# Shaping a nanobody against a WD40 repeat protein

The surface this nanobody covers is a patch of hydrophobic and aromatic side chains on β-strands, bordered by loops that offer polar groups and exposed backbone. It belongs to a WD40 repeat domain-containing protein from Nostocales.

Target sequence: MVNSVAFSNDGRMLASGSYDKTIKLWEVATGKEICTLSHFAQVHSIAFSPDGNWLAAGDDRGNIKIWRRS

Starting nanobody: QVQLQESGGGLVQAGGSLRLSCAASGSTSSIIFTGWYRQAPGKEREQVAGITSRGRTFYADSVKGRFTISRDNDTVYLQMNSLKPEDTAVYYCAAIAVSRYRDGSVRFYWGQGTQVTVSS

Computed backbone of the complex, before any changes:
Amino acid sequence: MVNSVAFSNDGRMLASGSYDKTIKLWEVATGKEICTLSHFAQVHSIAFSPDGNWLAAGDDRGNIKIWRRS
Amino acid sequence: QVQLQESGGGLVQAGGSLRLSCAASGSTSSIIFTGWYRQAPGKEREQVAGITSRGRTFYADSVKGRFTISRDNDTVYLQMNSLKPEDTAVYYCAAIAVSRYRDGSVRFYWGQGTQVTVSS
Repeated sequence: MVNSVAFSNDGRMLASGSYDKTIKLWEVATGKEICTLSHFAQVHSIAFSPDGNWLAAGDDRGNIKIWRRS
Repeated sequence: QVQLQESGGGLVQAGGSLRLSCAASGSTSSIIFTGWYRQAPGKEREQVAGITSRGRTFYADSVKGRFTISRDNDTVYLQMNSLKPEDTAVYYCAAIAVSRYRDGSVRFYWGQGTQVTVSS
């Protein structure tokens, strides 16, 4: 079940968080899934940095995990 | 399921205007984003504009100031002003929806496209 979605500032990326403790990244122009990220628990909040280089996600246990584009 | 029906394409002189419409039907409350995309011959499909269900808008740099995306209920519009020959393309409507099923899937839906031709 998808709990949360967030778009990057430029609208090119979509992040979706799920009850299965995953976050999926999507390329909006193509509809293709780019990757799947793991979180410690059910994801209920997601945000991109303004430049789109960082993604932050919070779970229902209060944990925060941050990813950077390499 | 979401179905998208596009209209408003056609032939127009450079400097002219067109308004594209994308009417959505089906499970439209699940839509979180609707966008316009275009594909010119020999080129890859590119995003032109988009609007989220909360009203946030996005534009390609090449159309900023000339194109305006808007939504009225289940219909999304693209107002295209100051058209140039390089705007000639097939324009596609696409929608992103979040499924209410237990798997919570994200689904992408595409229209069949409408031709826009801008003559010089």

All structures and outcomes here are model predictions, untested by experiment. Numbering runs sequentially along each chain, without an antibody scheme. Target residues are always marked as such; all others are the nanobody's. Each design is made from, and compared with, the template: the best sequence so far, initially the starting nanobody.

## I32F and R100Y

Problem: I32 in CDR1 rests against target V5, F7 and L14, while R100 in CDR3 has no stable contact. What happens when both become aromatic?

Solution: Computed binding goes down, and the template stays. The design has no reliable pose, so contacts cannot show which substitution is responsible.

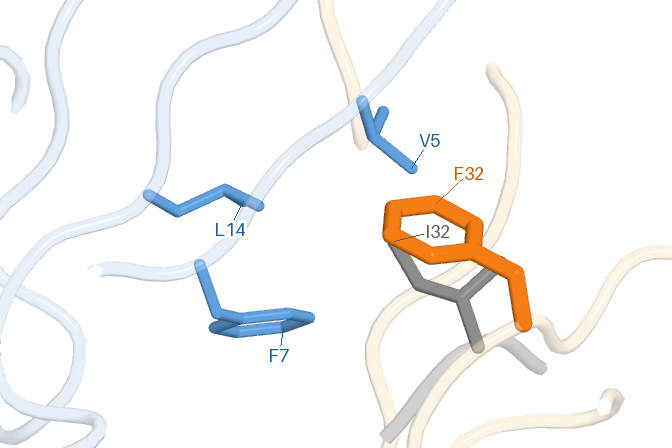
I32F beside target V5, F7 and L14, with the old side chain gray, the new one orange and target residues blue. Dashes in these pictures mark polar contacts in a single prediction; the text goes by what most predictions agree on, which may be fewer bonds.

## F33S, R56Y and F108W

Problem: F33 in CDR1 touches target F7 and V28, R56 in CDR2 hydrogen-bonds to target N9, and F108 in CDR3 meets target W26, V28 and G31. How does replacing all three fare?

Solution: Computed binding falls, and none is kept. The pose is uncertain; losing the ring at 33 may uncover hydrophobic surface, but the substitutions cannot be separated.

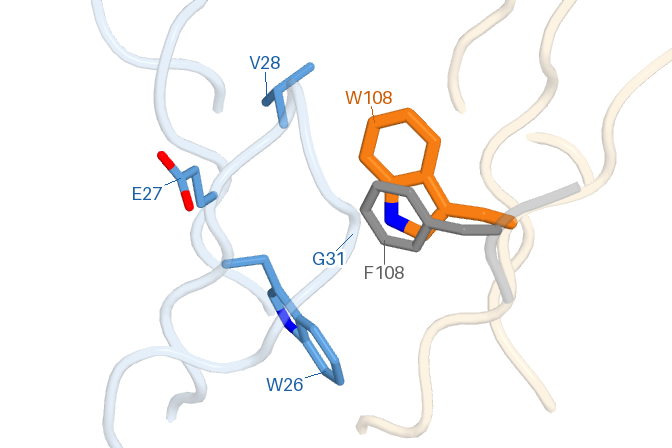
F108W with target W26, E27, V28 and G31.

## I96V and G104E

Problem: In CDR3, I96 lies against target L14 and V28, and G104 grazes target M1 and V2. What follows from shortening one and giving the other a charge?

Solution: Computed binding holds about level, so the template is unchanged. E104 contacts target M1 and hydrogen-bonds to its backbone, while V96 hardly reaches its former partners. Gains and losses, here and elsewhere, may cancel.

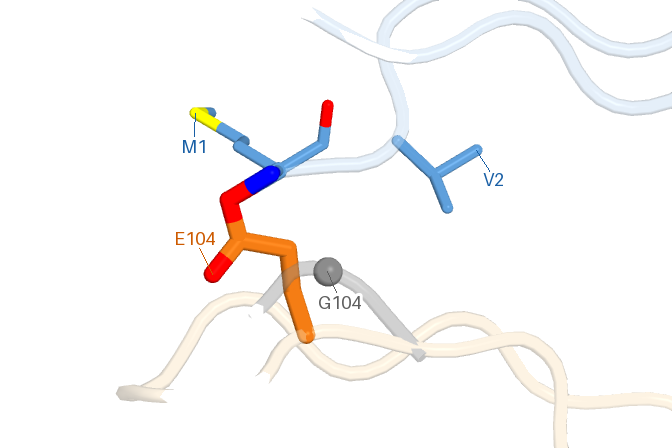
G104E near target M1 and V2.

## G104V, V106P and F108W

Problem: G104 skims target M1 and V2, V106 touches target W26, and F108 covers target W26, V28 and G31. What does this CDR3 combination do?

Solution: Computed binding goes up sharply, and all three substitutions enter the template. P106 meets target L14, S16 and W26. W108 lies against target L14, W26 and G31 and hydrogen-bonds to the backbone of target V28, while framework Y37 loses its bond there and I96 its contact with that residue. V104 only brushes target G17.

Proline may steady the loop, and tryptophan offers a broader ring with an NH donor that phenylalanine lacks. Neither contribution is isolated.

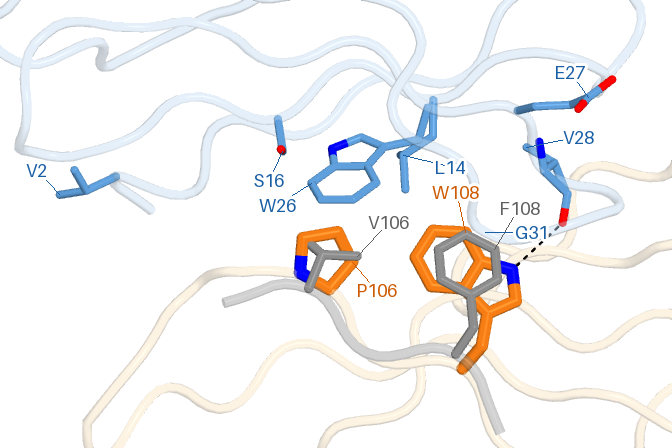
F108W and V106P with target L14, S16, W26, V28 and G31.

## F33L and R56G

Problem: F33 sits against target F7 and V28, and R56 hydrogen-bonds to target N9. What is the effect of smaller residues at both positions?

Solution: Computed binding drops steeply, and the design is set aside without a dependable pose. Leucine lacks the flat ring and glycine cannot make the side-chain hydrogen bond, so either could be responsible.

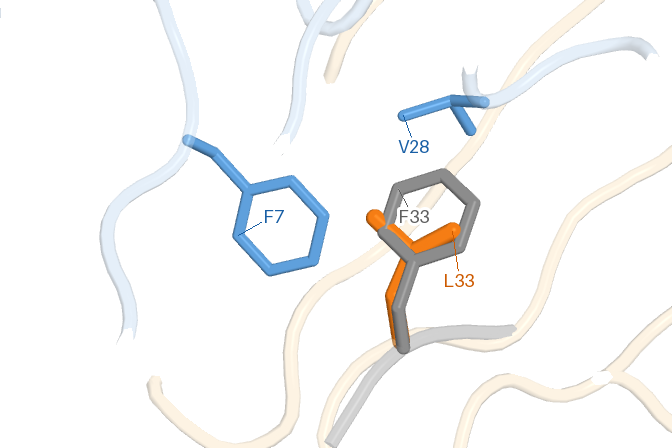
F33L beside target F7 and V28.

## F33G and T52Y

Problem: F33 touches target F7 and V28, and T52 in CDR2 also meets target F7. What if position 33 gives up a ring and 52 acquires one?

Solution: The result is a large fall in computed binding, and the template stands. Y52 contacts target F7 and G11, hydrogen-bonding to the latter's backbone, but G33 makes no lasting contact and P106 loses target S16. A ring at 52 apparently does not make up for one at 33.

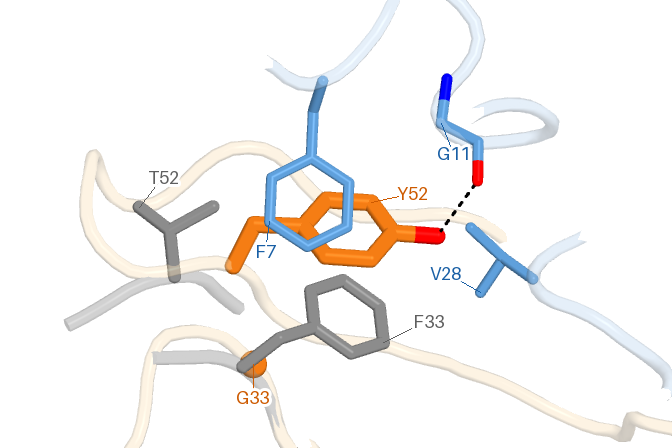
T52Y and F33G with target F7, G11 and V28.

## I32V and I96M

Problem: In this template, I32 contacts target V5 and F7, and I96 contacts target L14. How do two hydrophobic exchanges fare?

Solution: Computed binding goes far down, and neither is kept. No trustworthy pose explains why, though side-chain shape may matter as well as hydrophobicity.

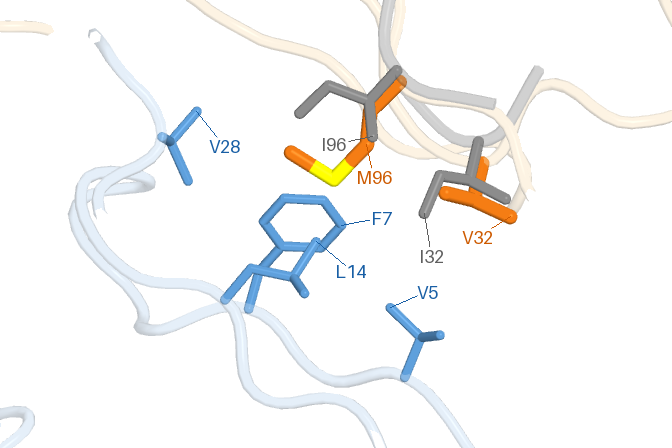
I96M and I32V with target V5, F7, L14 and V28.

## F58S

Problem: F58 in CDR2 lies along the loop formed by target N9, D10 and G11. How does a small polar residue suit this polar loop?

Solution: Serine sends computed binding sharply down, so F58 stays. The pose is unresolved, but a broad ring plausibly covers the loop's backbone in a way serine cannot.

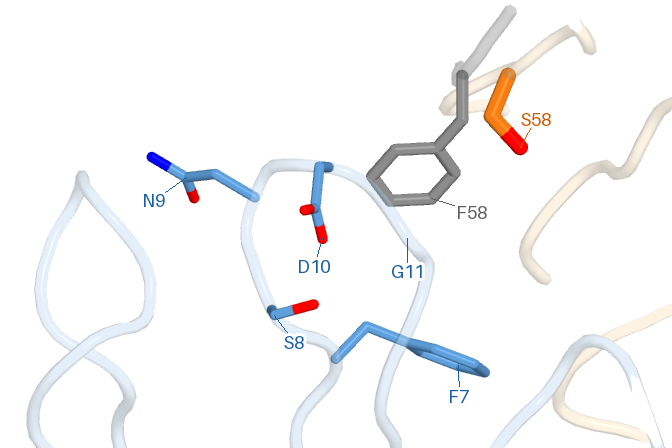
F58S beside target F7, S8, N9, D10 and G11.

## I32M

Problem: The branched I32 rests on target V5 and F7. What does a longer, unbranched methionine do?

Solution: Computed binding goes down, leaving I32 in place. M32 makes only glancing contact with target F7, suggesting that isoleucine's compact shape fits this spot better.

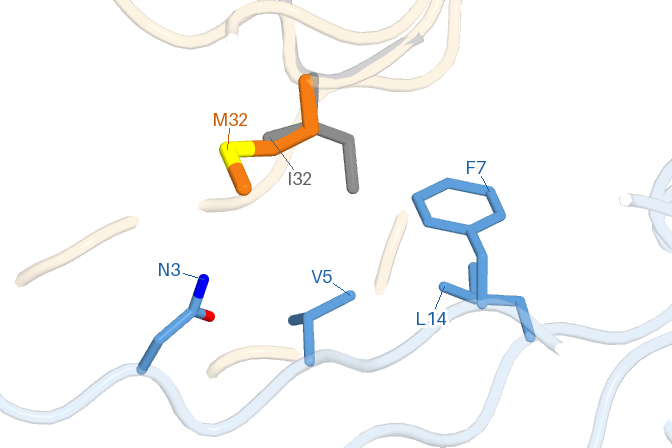
I32M with target N3, V5, F7 and L14.

## F58H

Problem: F58 covers target N9, D10 and G11. What happens with histidine, a different aromatic ring?

Solution: Computed binding falls a long way, and the template is retained. No reliable pose emerges. Taken with F58S, this suggests that the position needs a large nonpolar face, which the smaller, more polar histidine does not supply.

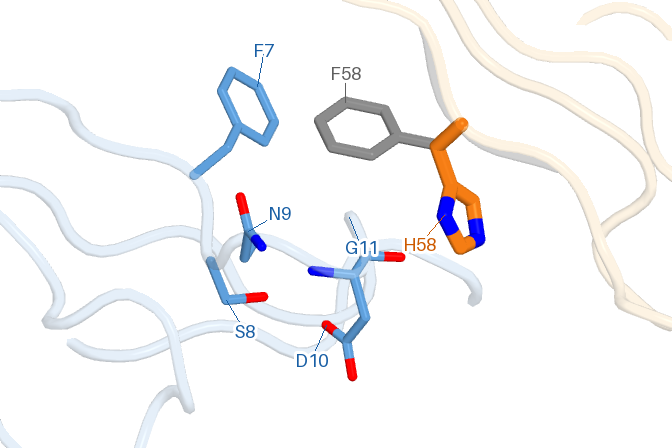
F58H overlaid on the template's pose, with target N9, D10 and G11.

## R100Y

Problem: R100 now just grazes target M1. What does tyrosine do here as the only substitution?

Solution: Computed binding goes up, and Y100 joins the template. It lies against target V2 and N3. Meanwhile V98 gains contact with target V2, D103 forms a backbone-to-backbone hydrogen bond with that residue, and framework Q47 bonds to the backbone of target G11.

The ring may help settle CDR3 along the start of the target chain. The earlier loss with I32F and R100Y may therefore reflect I32F, although the templates differ.

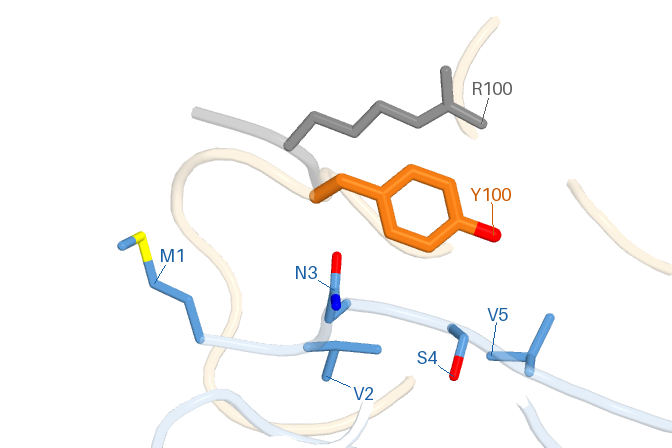
R100Y with target M1, V2, N3, S4 and V5.

## R56N and I96G

Problem: R56 hydrogen-bonds to target N9, and I96 touches target L14. What comes of shortening the first side chain and removing the second?

Solution: A steep drop in computed binding rules out the pair. With no firm pose, the cause is uncertain: asparagine may not reach its partner, and glycine may leave a gap or loosen CDR3.

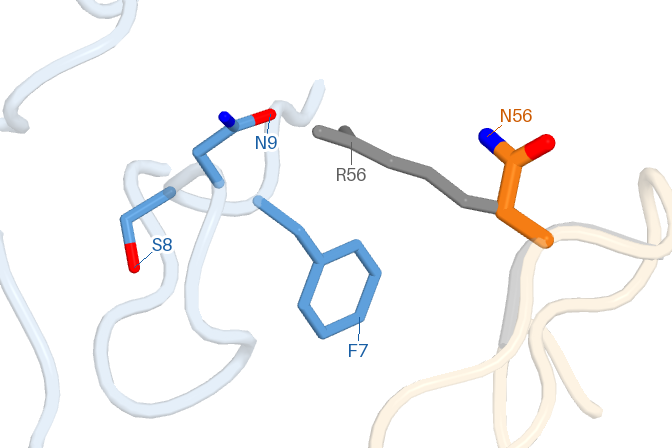
R56N overlaid on the template's pose, with target F7, S8 and N9.

## P106I

Problem: P106 nestles against target L14, S16 and W26. How does isoleucine compare?

Solution: Computed binding goes down heavily, so proline stays. I106 touches the same residues, but I32 loses target V5, and V98 and Y100 lose target V2, even as D103 gains hydrogen bonds to target S18 and Y19. Proline's value may lie in restricting the backbone and so positioning the rest of the interface.

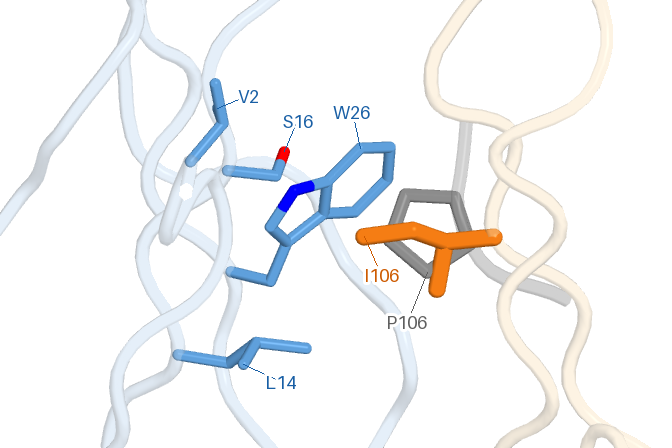
P106I with target V2, L14, S16 and W26.

## I32L and P106I

Problem: I32 meets target V5 and F7, and P106 meets target L14, S16 and W26. What happens when leucine at 32 accompanies isoleucine at 106?

Solution: Again computed binding falls far below the template's, and both are discarded. There is no dependable pose, and because P106I alone is so costly, little can be learned about leucine.

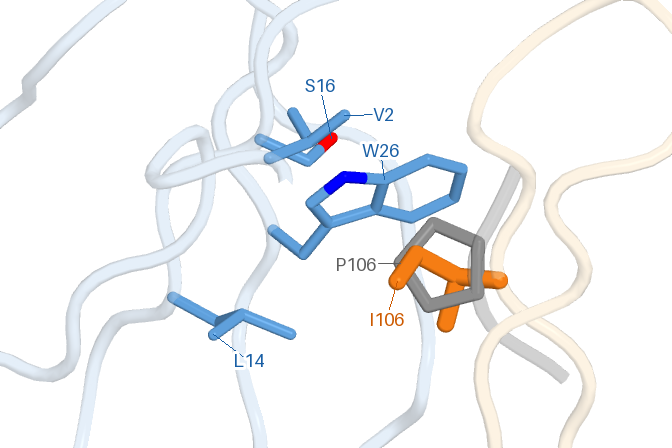
P106I in the paired design, beside target V2, L14, S16 and W26.

## Y101S and P106Q

Problem: Y101 in CDR3 brushes target M1, while P106 contacts target L14, S16 and W26. What do two polar substitutions bring?

Solution: They drive computed binding far down and are not kept. The pose is unclear, but glutamine lacks both proline's rigidity and its nonpolar character. Y101S may contribute too.

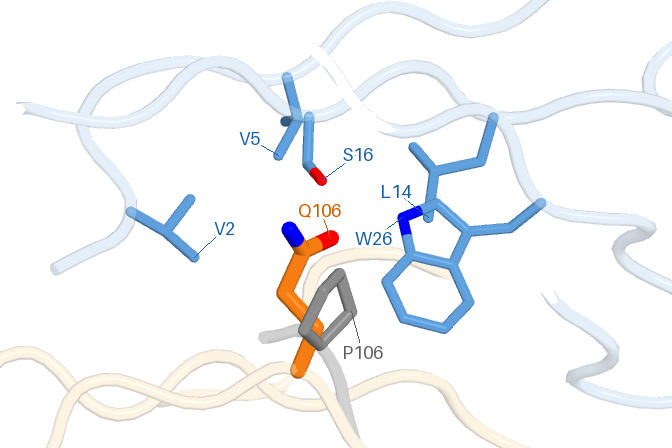
P106Q overlaid on the template's pose, with target L14, S16 and W26.

## F33Y and S99E

Problem: F33 rests on target F7 and V28, while S99 in CDR3 has no consistent contact. What follows from adding a hydroxyl at 33 and a negative charge at 99?

Solution: Computed binding rises, and both enter the template. Y33 keeps the same partners, and E99 makes no stable contact. Nearby, Y100 extends to target S4 and V5, and Y101 gains a backbone-to-backbone hydrogen bond with target V2. The benefit may come indirectly through CDR3, but contacts do not reveal which substitution supplies it.

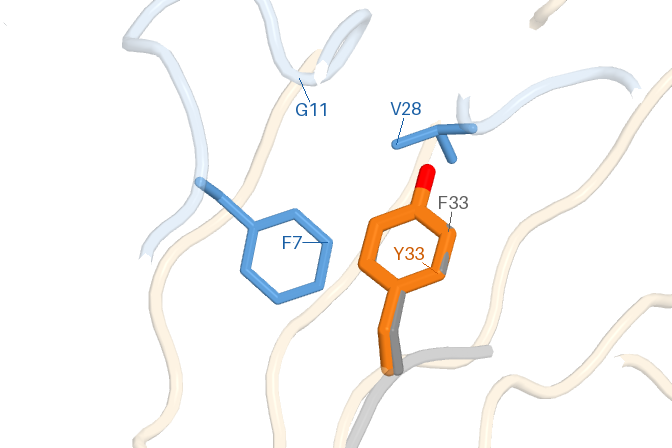
F33Y beside target F7, G11 and V28.

## The resulting nanobody

The best design carries F33Y, S99E, R100Y, G104V, V106P and F108W. Its computed binding is far above the starting nanobody's, and its interface is predicted with moderate confidence.

Final sequence: QVQLQESGGGLVQAGGSLRLSCAASGSTSSIIYTGWYRQAPGKEREQVAGITSRGRTFYADSVKGRFTISRDNDTVYLQMNSLKPEDTAVYYCAAIAVEYYRDVSPRWYWGQGTQVTVSS

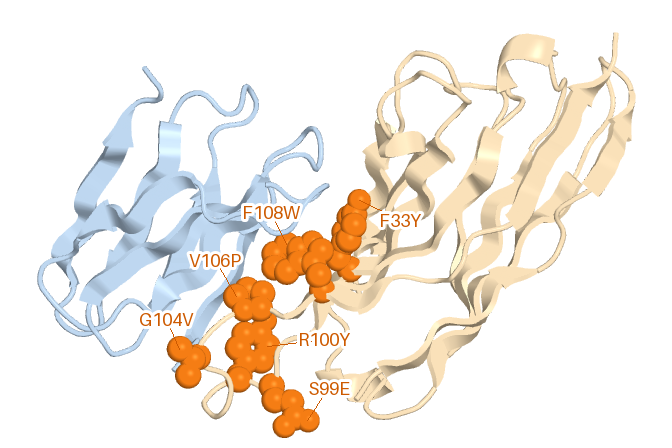
The whole final complex, with the target pale blue, the nanobody pale orange and side chains that differ from the start as orange spheres.

## What this target wants

The predictions favor closely fitted cover for the hydrophobic patch: isoleucine at 32 against target V5 and F7, an aromatic ring at 33 against target F7 and V28, and a branched hydrophobic residue at 96 near target L14. Around target W26, they favor proline at 106 together with tryptophan at 108, which also hydrogen-bonds to target backbone.

At the edges, they favor phenylalanine at 58 over target N9 to G11, and tyrosine at 100 along target V2 to V5, supported by CDR3 backbone hydrogen bonds. Arginine at 56 reaches target N9, though its contribution is never isolated.

Single substitutions give the clearest evidence, at 32, 58, 100 and 106. They argue against methionine at 32, smaller polar residues at 58 and giving up proline at 106, even for a hydrophobic residue that touches the same partners. Combined substitutions also caution against removing the ring at 33 or the side chain at 96.